# Tuning a minibinder against a Ligilactobacillus salivarius glycosyltransferase

The target is a glycosyltransferase from Ligilactobacillus salivarius.

Target sequence: MLPGIGEKDKLLCIIGSLTEQKNYFFMLEVMENLPDNYHLLCLGEGPLKQEIMNKIQQKKLQKKVHLLGFRKDVARVLKTIDVLVIPSLWEGFGLIAVEAMASQTPVIVSDVPGLAEVVGEAGVKCSVNDVEKFVQAIKKVVSDSEYSHKLTKLSEKQASKYDIRKMTENYLRLYKHLLE

Starting binder sequence: MKTLFDELLEVAREILKDEDPKLKEQLEEVKEDYYSGKISEKTGFINLLMLVEYVIEKRKEQQ

Predicted structure:
């Protein structure tokens, strides 16, 4: 566990670039509405880092929201957290959702095309920018072990529908085009 | 023939070539971790793609 975080704390995680797409500012609003023992681990770097840091200070969330920088061992992180939150405004393929489900980590996502289909019944879907629904979903997943276990039992089967190598090939084609 | 990881690494290097040295260092650490067996191919893909995504999104916001 991270220093300063005890056994009774709940660990939420958002993994991705610090960009508008990944919707970090919305998650700060969600964190304002969660108990003090809920922590958000933010794994990523990006152009909005300073603005996010400023907003964390403005909202007095320094003890609850932790910017941890670029991550190297996604699988290990996913096994240590209580829930992965993907509140993105849009997603192309939802690669991190597939990896979370493969790791049997509960996932709560924005109900947007692509991402909603990727998680299926194995993930909790909330309307984009719906603070109350995300708060309710987070609390339920982290406090109701029978519910979270039901989701993670579905996760392996759901994740098996997707091929990380094929998804990577799709990204590779896109990025090669950008370099032409 | 190049592996999928090698192809992605090559593209990532080209995209990151003029970027902050810290990003390039992170790219090389992913490469070293993968070839030494410290991380799986899936983790390698995820890490390389996130470095590329960061740069691409940064460039969009600067326009």
């Amino acid at each position: 566990m991270l220093p300063g975080i005890g056994e009774k704390d709940k660990l939420l995680c958002i993994i991705g670039s610090l960009t508008e797409q990944k919707n970090y500012f919305f998650m700060l609003e969600v964190m304002e509405n969660l108990p003090d023992n809920y922590h958000l681990l933010c794994l990523g770097e990006g152009p909005l880092k300073q603005e996010i840091m400023n907003k964390i200070q403005q909202k007095k969330l320094q003890k609850k929201v932790h910017l941890l920088g670029f991550r190297k061992d996604v699988a290990r992180v996913l096994k240590t957290i209580d829930v992965l939150v993907i509140p993105s405004l849009w997603e192309g393929f939802g690669l991190i959702a597939v990896e979370a489900m493969a790791s049997q980590t509960p996932v709560i996502v924005s109900d947007v095309p692509g991402l909603a289909e990727v998680v299926g019944e194995a993930g909790v879907k909330c309307s984009v920018n719906d603070v109350e629904k995300f708060v309710q979903a987070i609390k339920k997943v982290v406090s109701d072990s029978e519910y979270s276990h039901k989701l993670t039992k579905l996760s392996e089967k759901q994740a098996s529908k997707y091929d990380i190598r094929k998804m990577t090939e799709n990204y590779l084609r896109l990025y090669k085009h950008l370099l032409e | 023939m190049k592996t999928l990881f090698d192809e992605l690494l090559e593209v990532a290097r080209e995209i990151l070539k003029d970027e902050d040295p810290k990003l390039k260092e992170q790219l090389e650490e992913v490469k070293e971790d993968y070839y030494s067996g410290k991380i799986s191919e899936k983790t390698g893909f995820i890490n390389l793609l996130m470095l590329v995504e960061y740069v691409i999104e940064k460039r969009k916001e600067q326009q």

All structures and binding outcomes here are computed predictions, with no experiment behind them.

## Helices 1 and 3 against the target

The first design, L51→A/E53→R, is predicted to be unfavorable to binding, so the starting sequence remains the current lead. Both mutations sit on binder helix 3. Alanine gives up most of leucine's contact with target F70. Arginine finds a salt bridge to target E91, but puts a positive charge beside target K22, the glutamate's former partner. Either change could be the costly one.

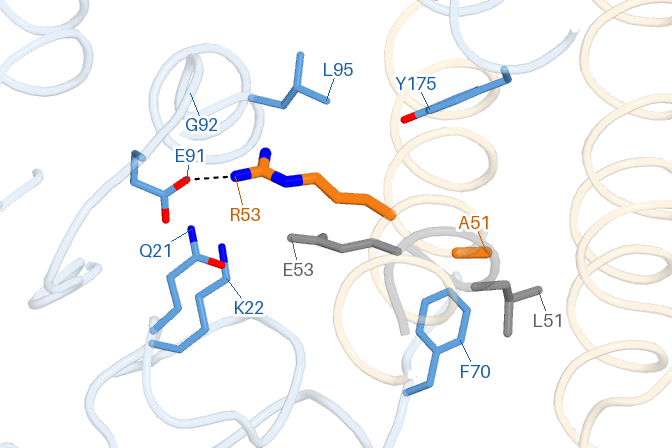
L51→A/E53→R near target K22, F70 and E91, with old side chains in gray, new ones in orange and target residues in blue. Dashes in these pictures mark polar contacts in a single prediction; the text goes by what most predictions agree on, which may be fewer bonds.

Variant L4→I/F45→Y is modelled as affinity-lowering. Position 4, on helix 1, still rests against target R165, T168 and E169, and position 45, on helix 3, still meets R165 and T168. These unchanged contacts do not explain the decline.

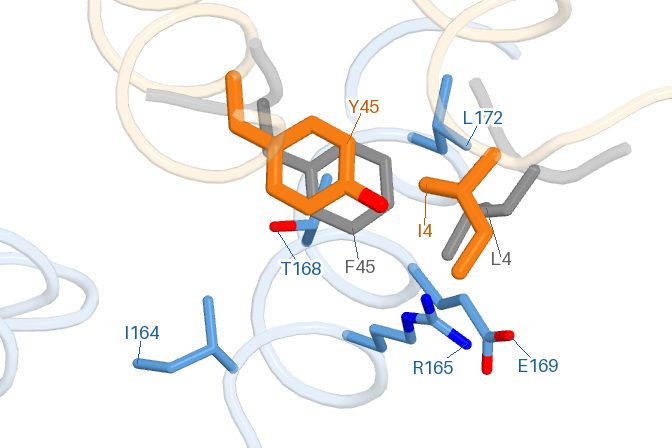
L4→I/F45→Y beside target R165, T168 and E169.

With E14→V/M50→I, predicted binding moves downward. Valine on helix 1 keeps the contact with target L179. On helix 3, isoleucine stays against target G16 and F70 but no longer reaches target I15. Methionine's longer, flexible chain may suit this spot better, though its effect is not tested alone.

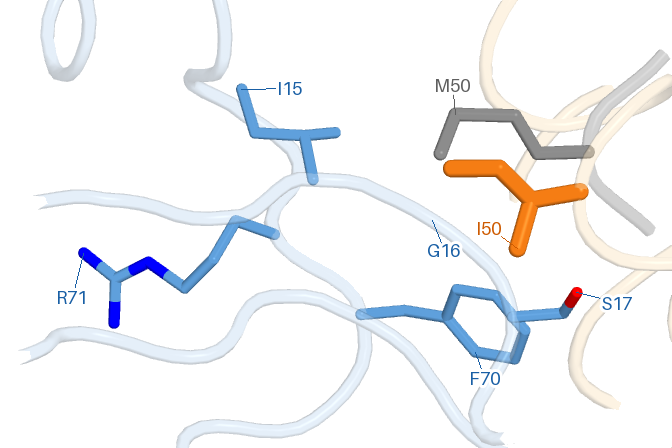
M50→I with target I15, G16 and F70.

In the model, Y54→A/E61→R is favorable to binding, and this design becomes the current lead. Near the end of helix 3, the tyrosine lay against target G46 and P47, whereas alanine only grazes target S17 and E45. Position 61 stays peripheral, shifting from target E20 and P47 toward P47 and L48. Removing a bulky ring or an acid near E20 might help, but the contacts offer no clear explanation.

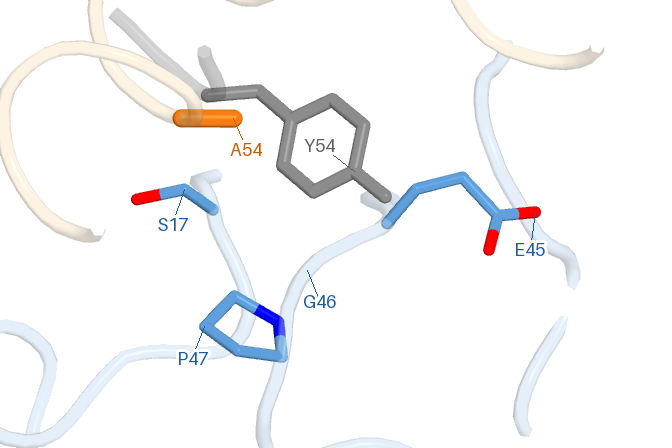
Y54→A beside target S17, E45, G46 and P47.

L4→S/K22→A is computed to lower affinity sharply. The binder can no longer be placed reliably, so there are no new contacts to read. Its K22, on helix 2, sat near the like charge of target K49, and removing that repulsion would seem harmless. Suspicion therefore falls on trading the nestled L4 for a small polar serine.

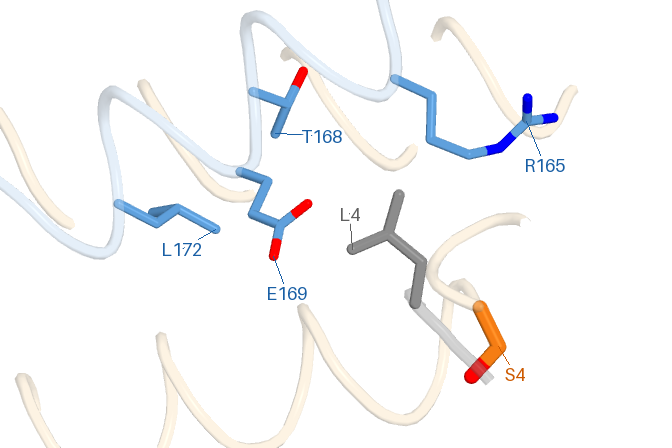
L4→S with target R165, T168, E169 and L172.

After F45→L, expected binding moves neither up nor down, and the current lead keeps F45. Leucine holds on to target T168 and lets go of R165, while binder L49 picks up target L95. An aromatic ring appears to be optional here.

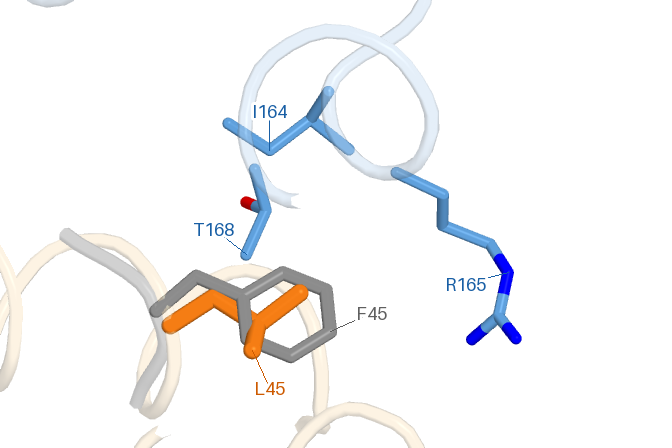
F45→L next to target I164, R165 and T168.

Placed in the current lead, L8→I/E57→S is predicted to hurt binding. Isoleucine on helix 1 still touches target L172, while the shorter serine on helix 3 keeps target T19 but loses Q21. Farther away, binder K42 loses a salt bridge to target E99, and binder N47 a hydrogen bond to the backbone of target K72. The cost may be spread across the interface.

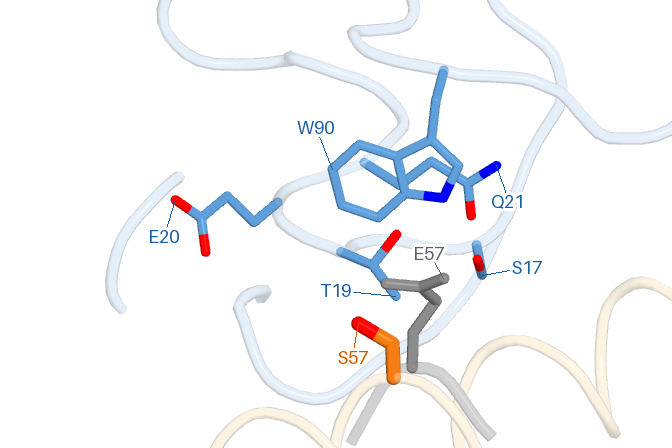
E57→S among target S17, T19, E20 and Q21.

## The middle of helix 3

N47→Q is modelled as affinity-preserving and is not carried forward. Asparagine touched target F70 and K72 and hydrogen-bonded to the K72 backbone. The longer glutamine stays on F70 and bonds to the backbone of target R71 instead, which looks like an even trade.

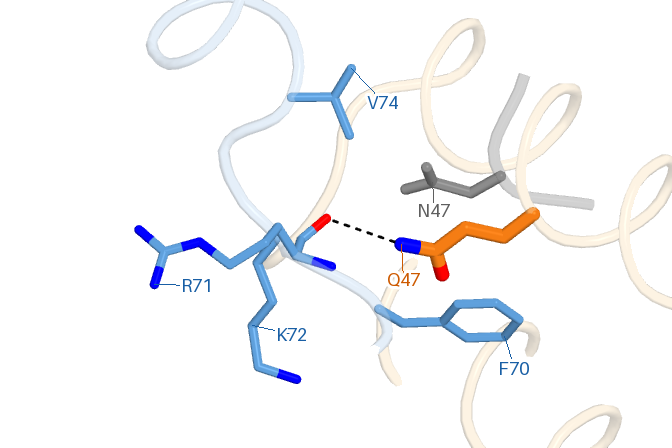
N47→Q beside target F70, R71 and K72.

With V52→I, predicted binding rises, and the mutation joins the current lead. Both side chains lie against target Y175, and no new partner appears. Isoleucine's extra carbon plausibly fills the space beside the ring more snugly while keeping valine's branched shape.

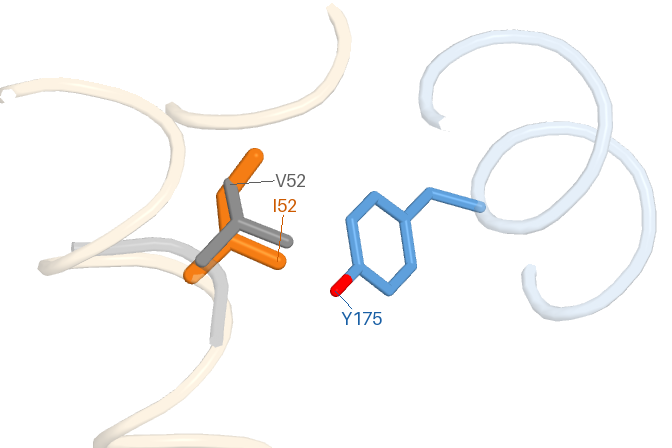
V52→I against target Y175.

## Around the target helix from I164 to L179

The model finds E41→F/T43→A strongly unfavorable to binding. At the start of helix 3, phenylalanine gains contact with target I164 and T168 but gives up the salt bridge to target R165. Threonine only brushed target K72, V74 and A75, and alanine brushes K72 alone. The lost charge pair is the likelier cause, although the two mutations are not separated.

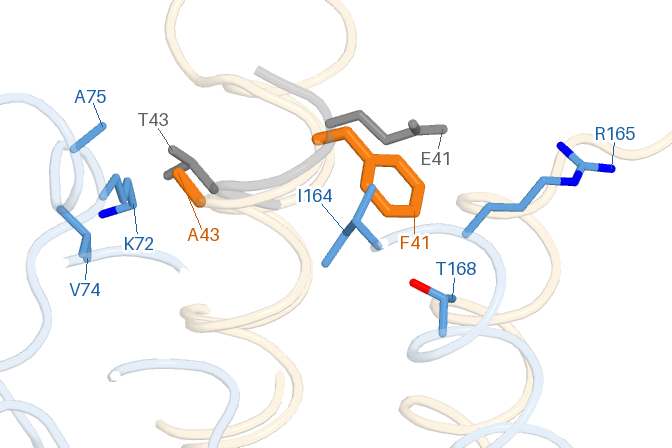
E41→F/T43→A with target K72, I164, R165 and T168.

Variant L8→R/E57→Q comes out with far lower predicted affinity, and the binder has no dependable position on the target. In the current lead, L8 only skirts target T168 and L172, while E57 touches target T19. One possibility is that L8 helps hold the binder's own helices together, a job poorly suited to a charged arginine.

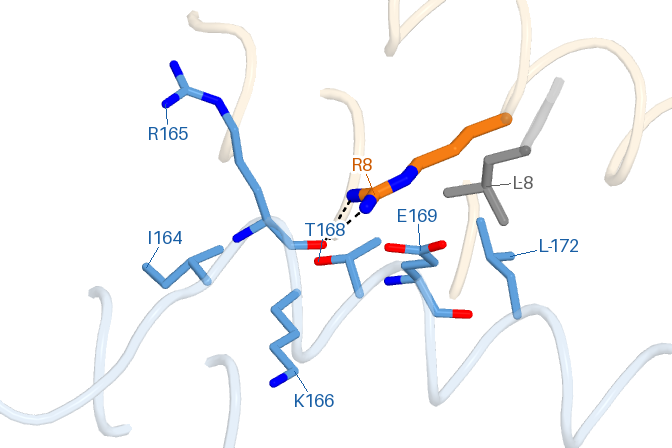
L8→R near target R165, T168 and L172.

Computed binding falls steeply after E29→G/L49→A. On helix 2, glycine removes a salt bridge to target K72, and it also tends to loosen helices. On helix 3, leucine nestled against target Y171 and Y175, whereas alanine loses the first and scarcely reaches the second. Both the missing charge and the missing hydrophobic bulk could matter.

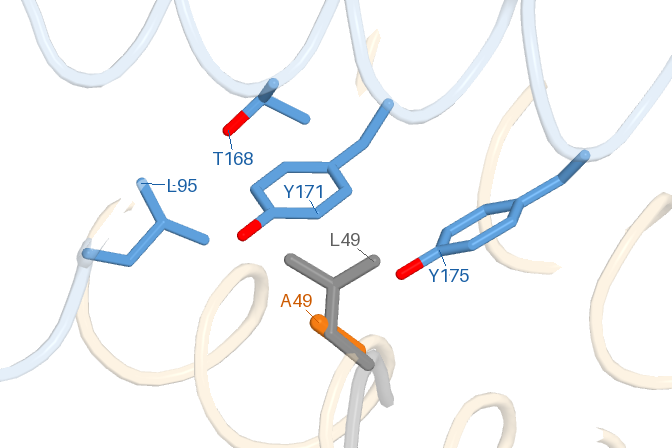
L49→A facing target L95, Y171 and Y175.

On its own, L4→K is predicted to be very unfavorable to binding. Lysine forms a salt bridge with target E169 but abandons leucine's contacts with target R165 and T168. It seems that a new charge pair cannot replace a nonpolar side chain fitted along this helix, a reading that also agrees with the earlier serine design.

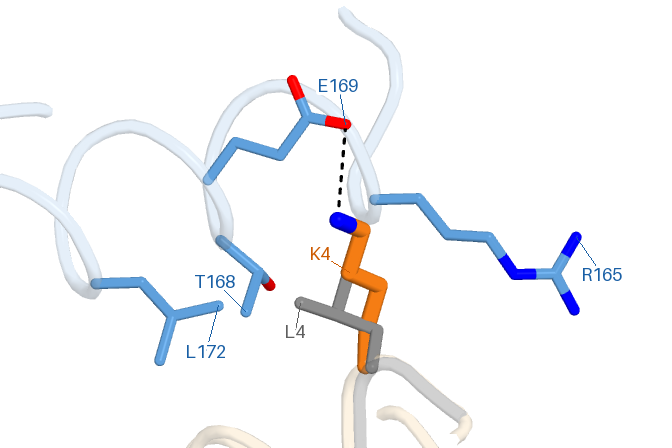
L4→K alongside target R165, T168 and E169.

E41→L/K58→P is modelled as affinity-lowering. Leucine cannot keep the salt bridge to target R165. Toward the other end of helix 3, proline retains target P47 and adds T19, but may distort the helix. Nearby, binder E53 loses a hydrogen bond to target S17, and binder R61 swaps its salt bridge from target E51 to E20. Either end could account for the drop.

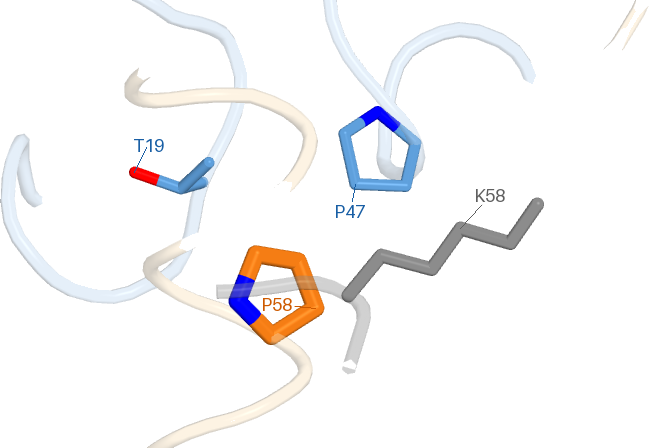
K58→P near target T19 and P47, with the old binder overlaid on the new pose.

After E14→K, predicted binding stays level, and the current lead keeps E14. Lysine leans on target L179 just as glutamate did. Since reversing the charge makes little difference, this helix 1 contact probably relies on the side chain's carbon stem.

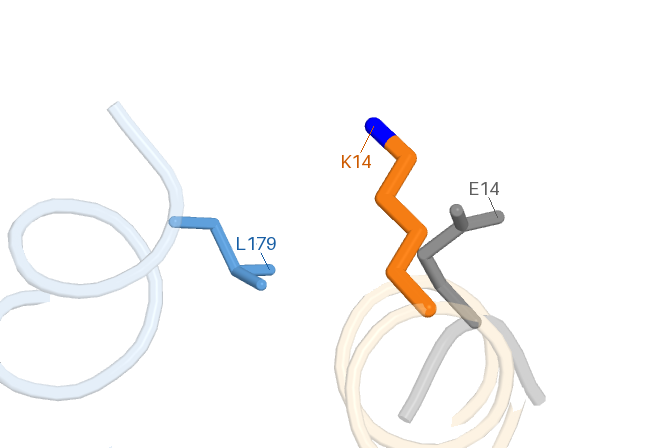
E14→K beside target L179.

## Helix 3 and its neighbors on helix 1

E41→Q/I46→H is expected to be highly unfavorable to binding. Glutamine turns the salt bridge with target R165 into a hydrogen bond. Histidine leaves isoleucine's partners, target L95 and E99, for target I15 and I96, where a polar ring may sit poorly. Every design that replaces E41 has fared worse, though always with a second mutation present.

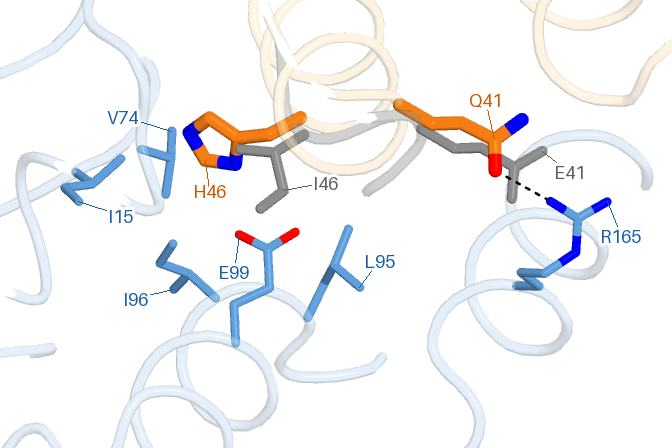
E41→Q/I46→H with target I15, L95, I96, E99 and R165.

Variant N47→L/L49→I is modelled as affinity-enhancing, and both mutations enter the current lead. Asparagine had been resting on target F70, and leucine spans both F70 and K72. Isoleucine preserves the contacts with target Y171 and Y175, while binder L8 gains Y175 and binder I56 gains target L178. A more hydrophobic face on helix 3 may seat better, but neither mutation can take the credit alone.

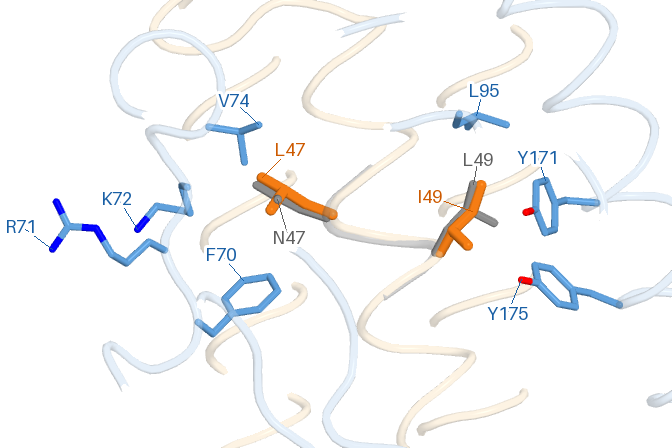
N47→L/L49→I with target F70, K72, Y171 and Y175.

With V11→T/F45→L, computed binding moves downward, so neither mutation is kept. Threonine on helix 1 holds target L172 and Y175 but loses K176. Leucine holds target T168 but loses I164 and R165. F45→L alone was neutral in an earlier lead, which points tentatively to threonine's hydroxyl being a poor match for this largely nonpolar patch.

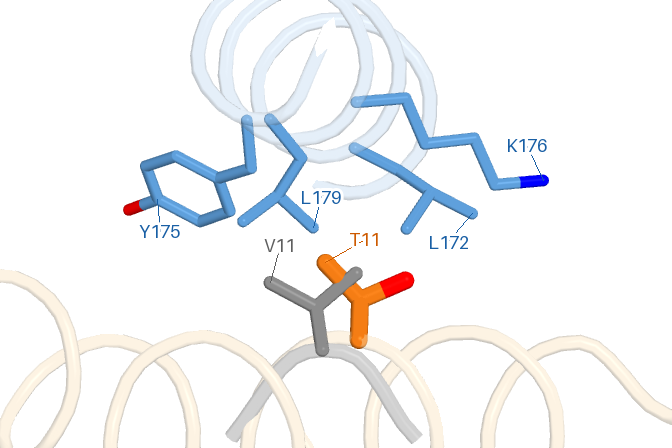
V11→T among target L172, Y175, K176 and L179.

## The interface as a whole

The best design carries N47→L/L49→I/V52→I/Y54→A/E61→R. It is predicted to bind far better than the starting sequence, and its interface is modelled with confidence.

Final binder sequence: MKTLFDELLEVAREILKDEDPKLKEQLEEVKEDYYSGKISEKTGFILLIMLIEAVIEKRKRQQ

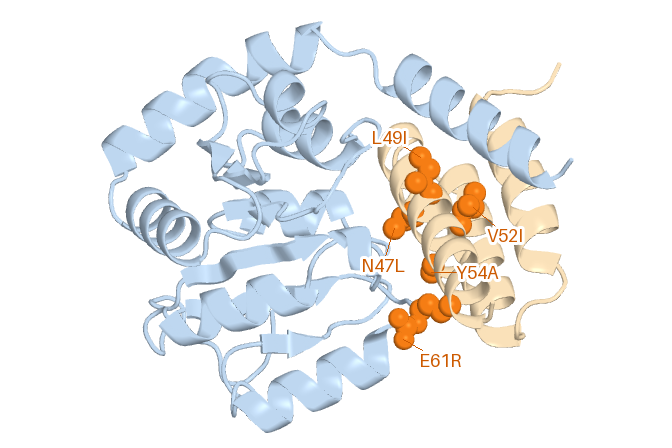
The final complex, with the target in pale blue, the binder in pale orange and side chains changed from the start as orange spheres.

The predictions favor a binder that lays nonpolar side chains along the target helix from I164 to L179. That means leucine at binder position 4, valine at 11, and isoleucines at 49 and 52 against target Y175. Position 45 accepts phenylalanine or, in at least one background, leucine, and position 14 takes either charge. A second hydrophobic group sets binder I46 against target L95 and I96, and binder L47, M50 and L51 around target F70.

Around these patches, the favored design matches charges. Binder E41 pairs with target R165, binder E29 and D33 with target K72, binder E53 with target K22, and binder E7 with target K176. At the end of helix 3, a small residue at 54 is favored together with an arginine at 61, which reaches target E51.

The clearest thing to avoid is lysine at position 4, even though it offers a salt bridge. With less certainty, because the mutations came in pairs, the predictions also argue against polar residues at 8, 11 and 46, shrinking 4, 49 or 51, removing the acids at 29, 41 or 53, and putting glycine or proline inside the helices.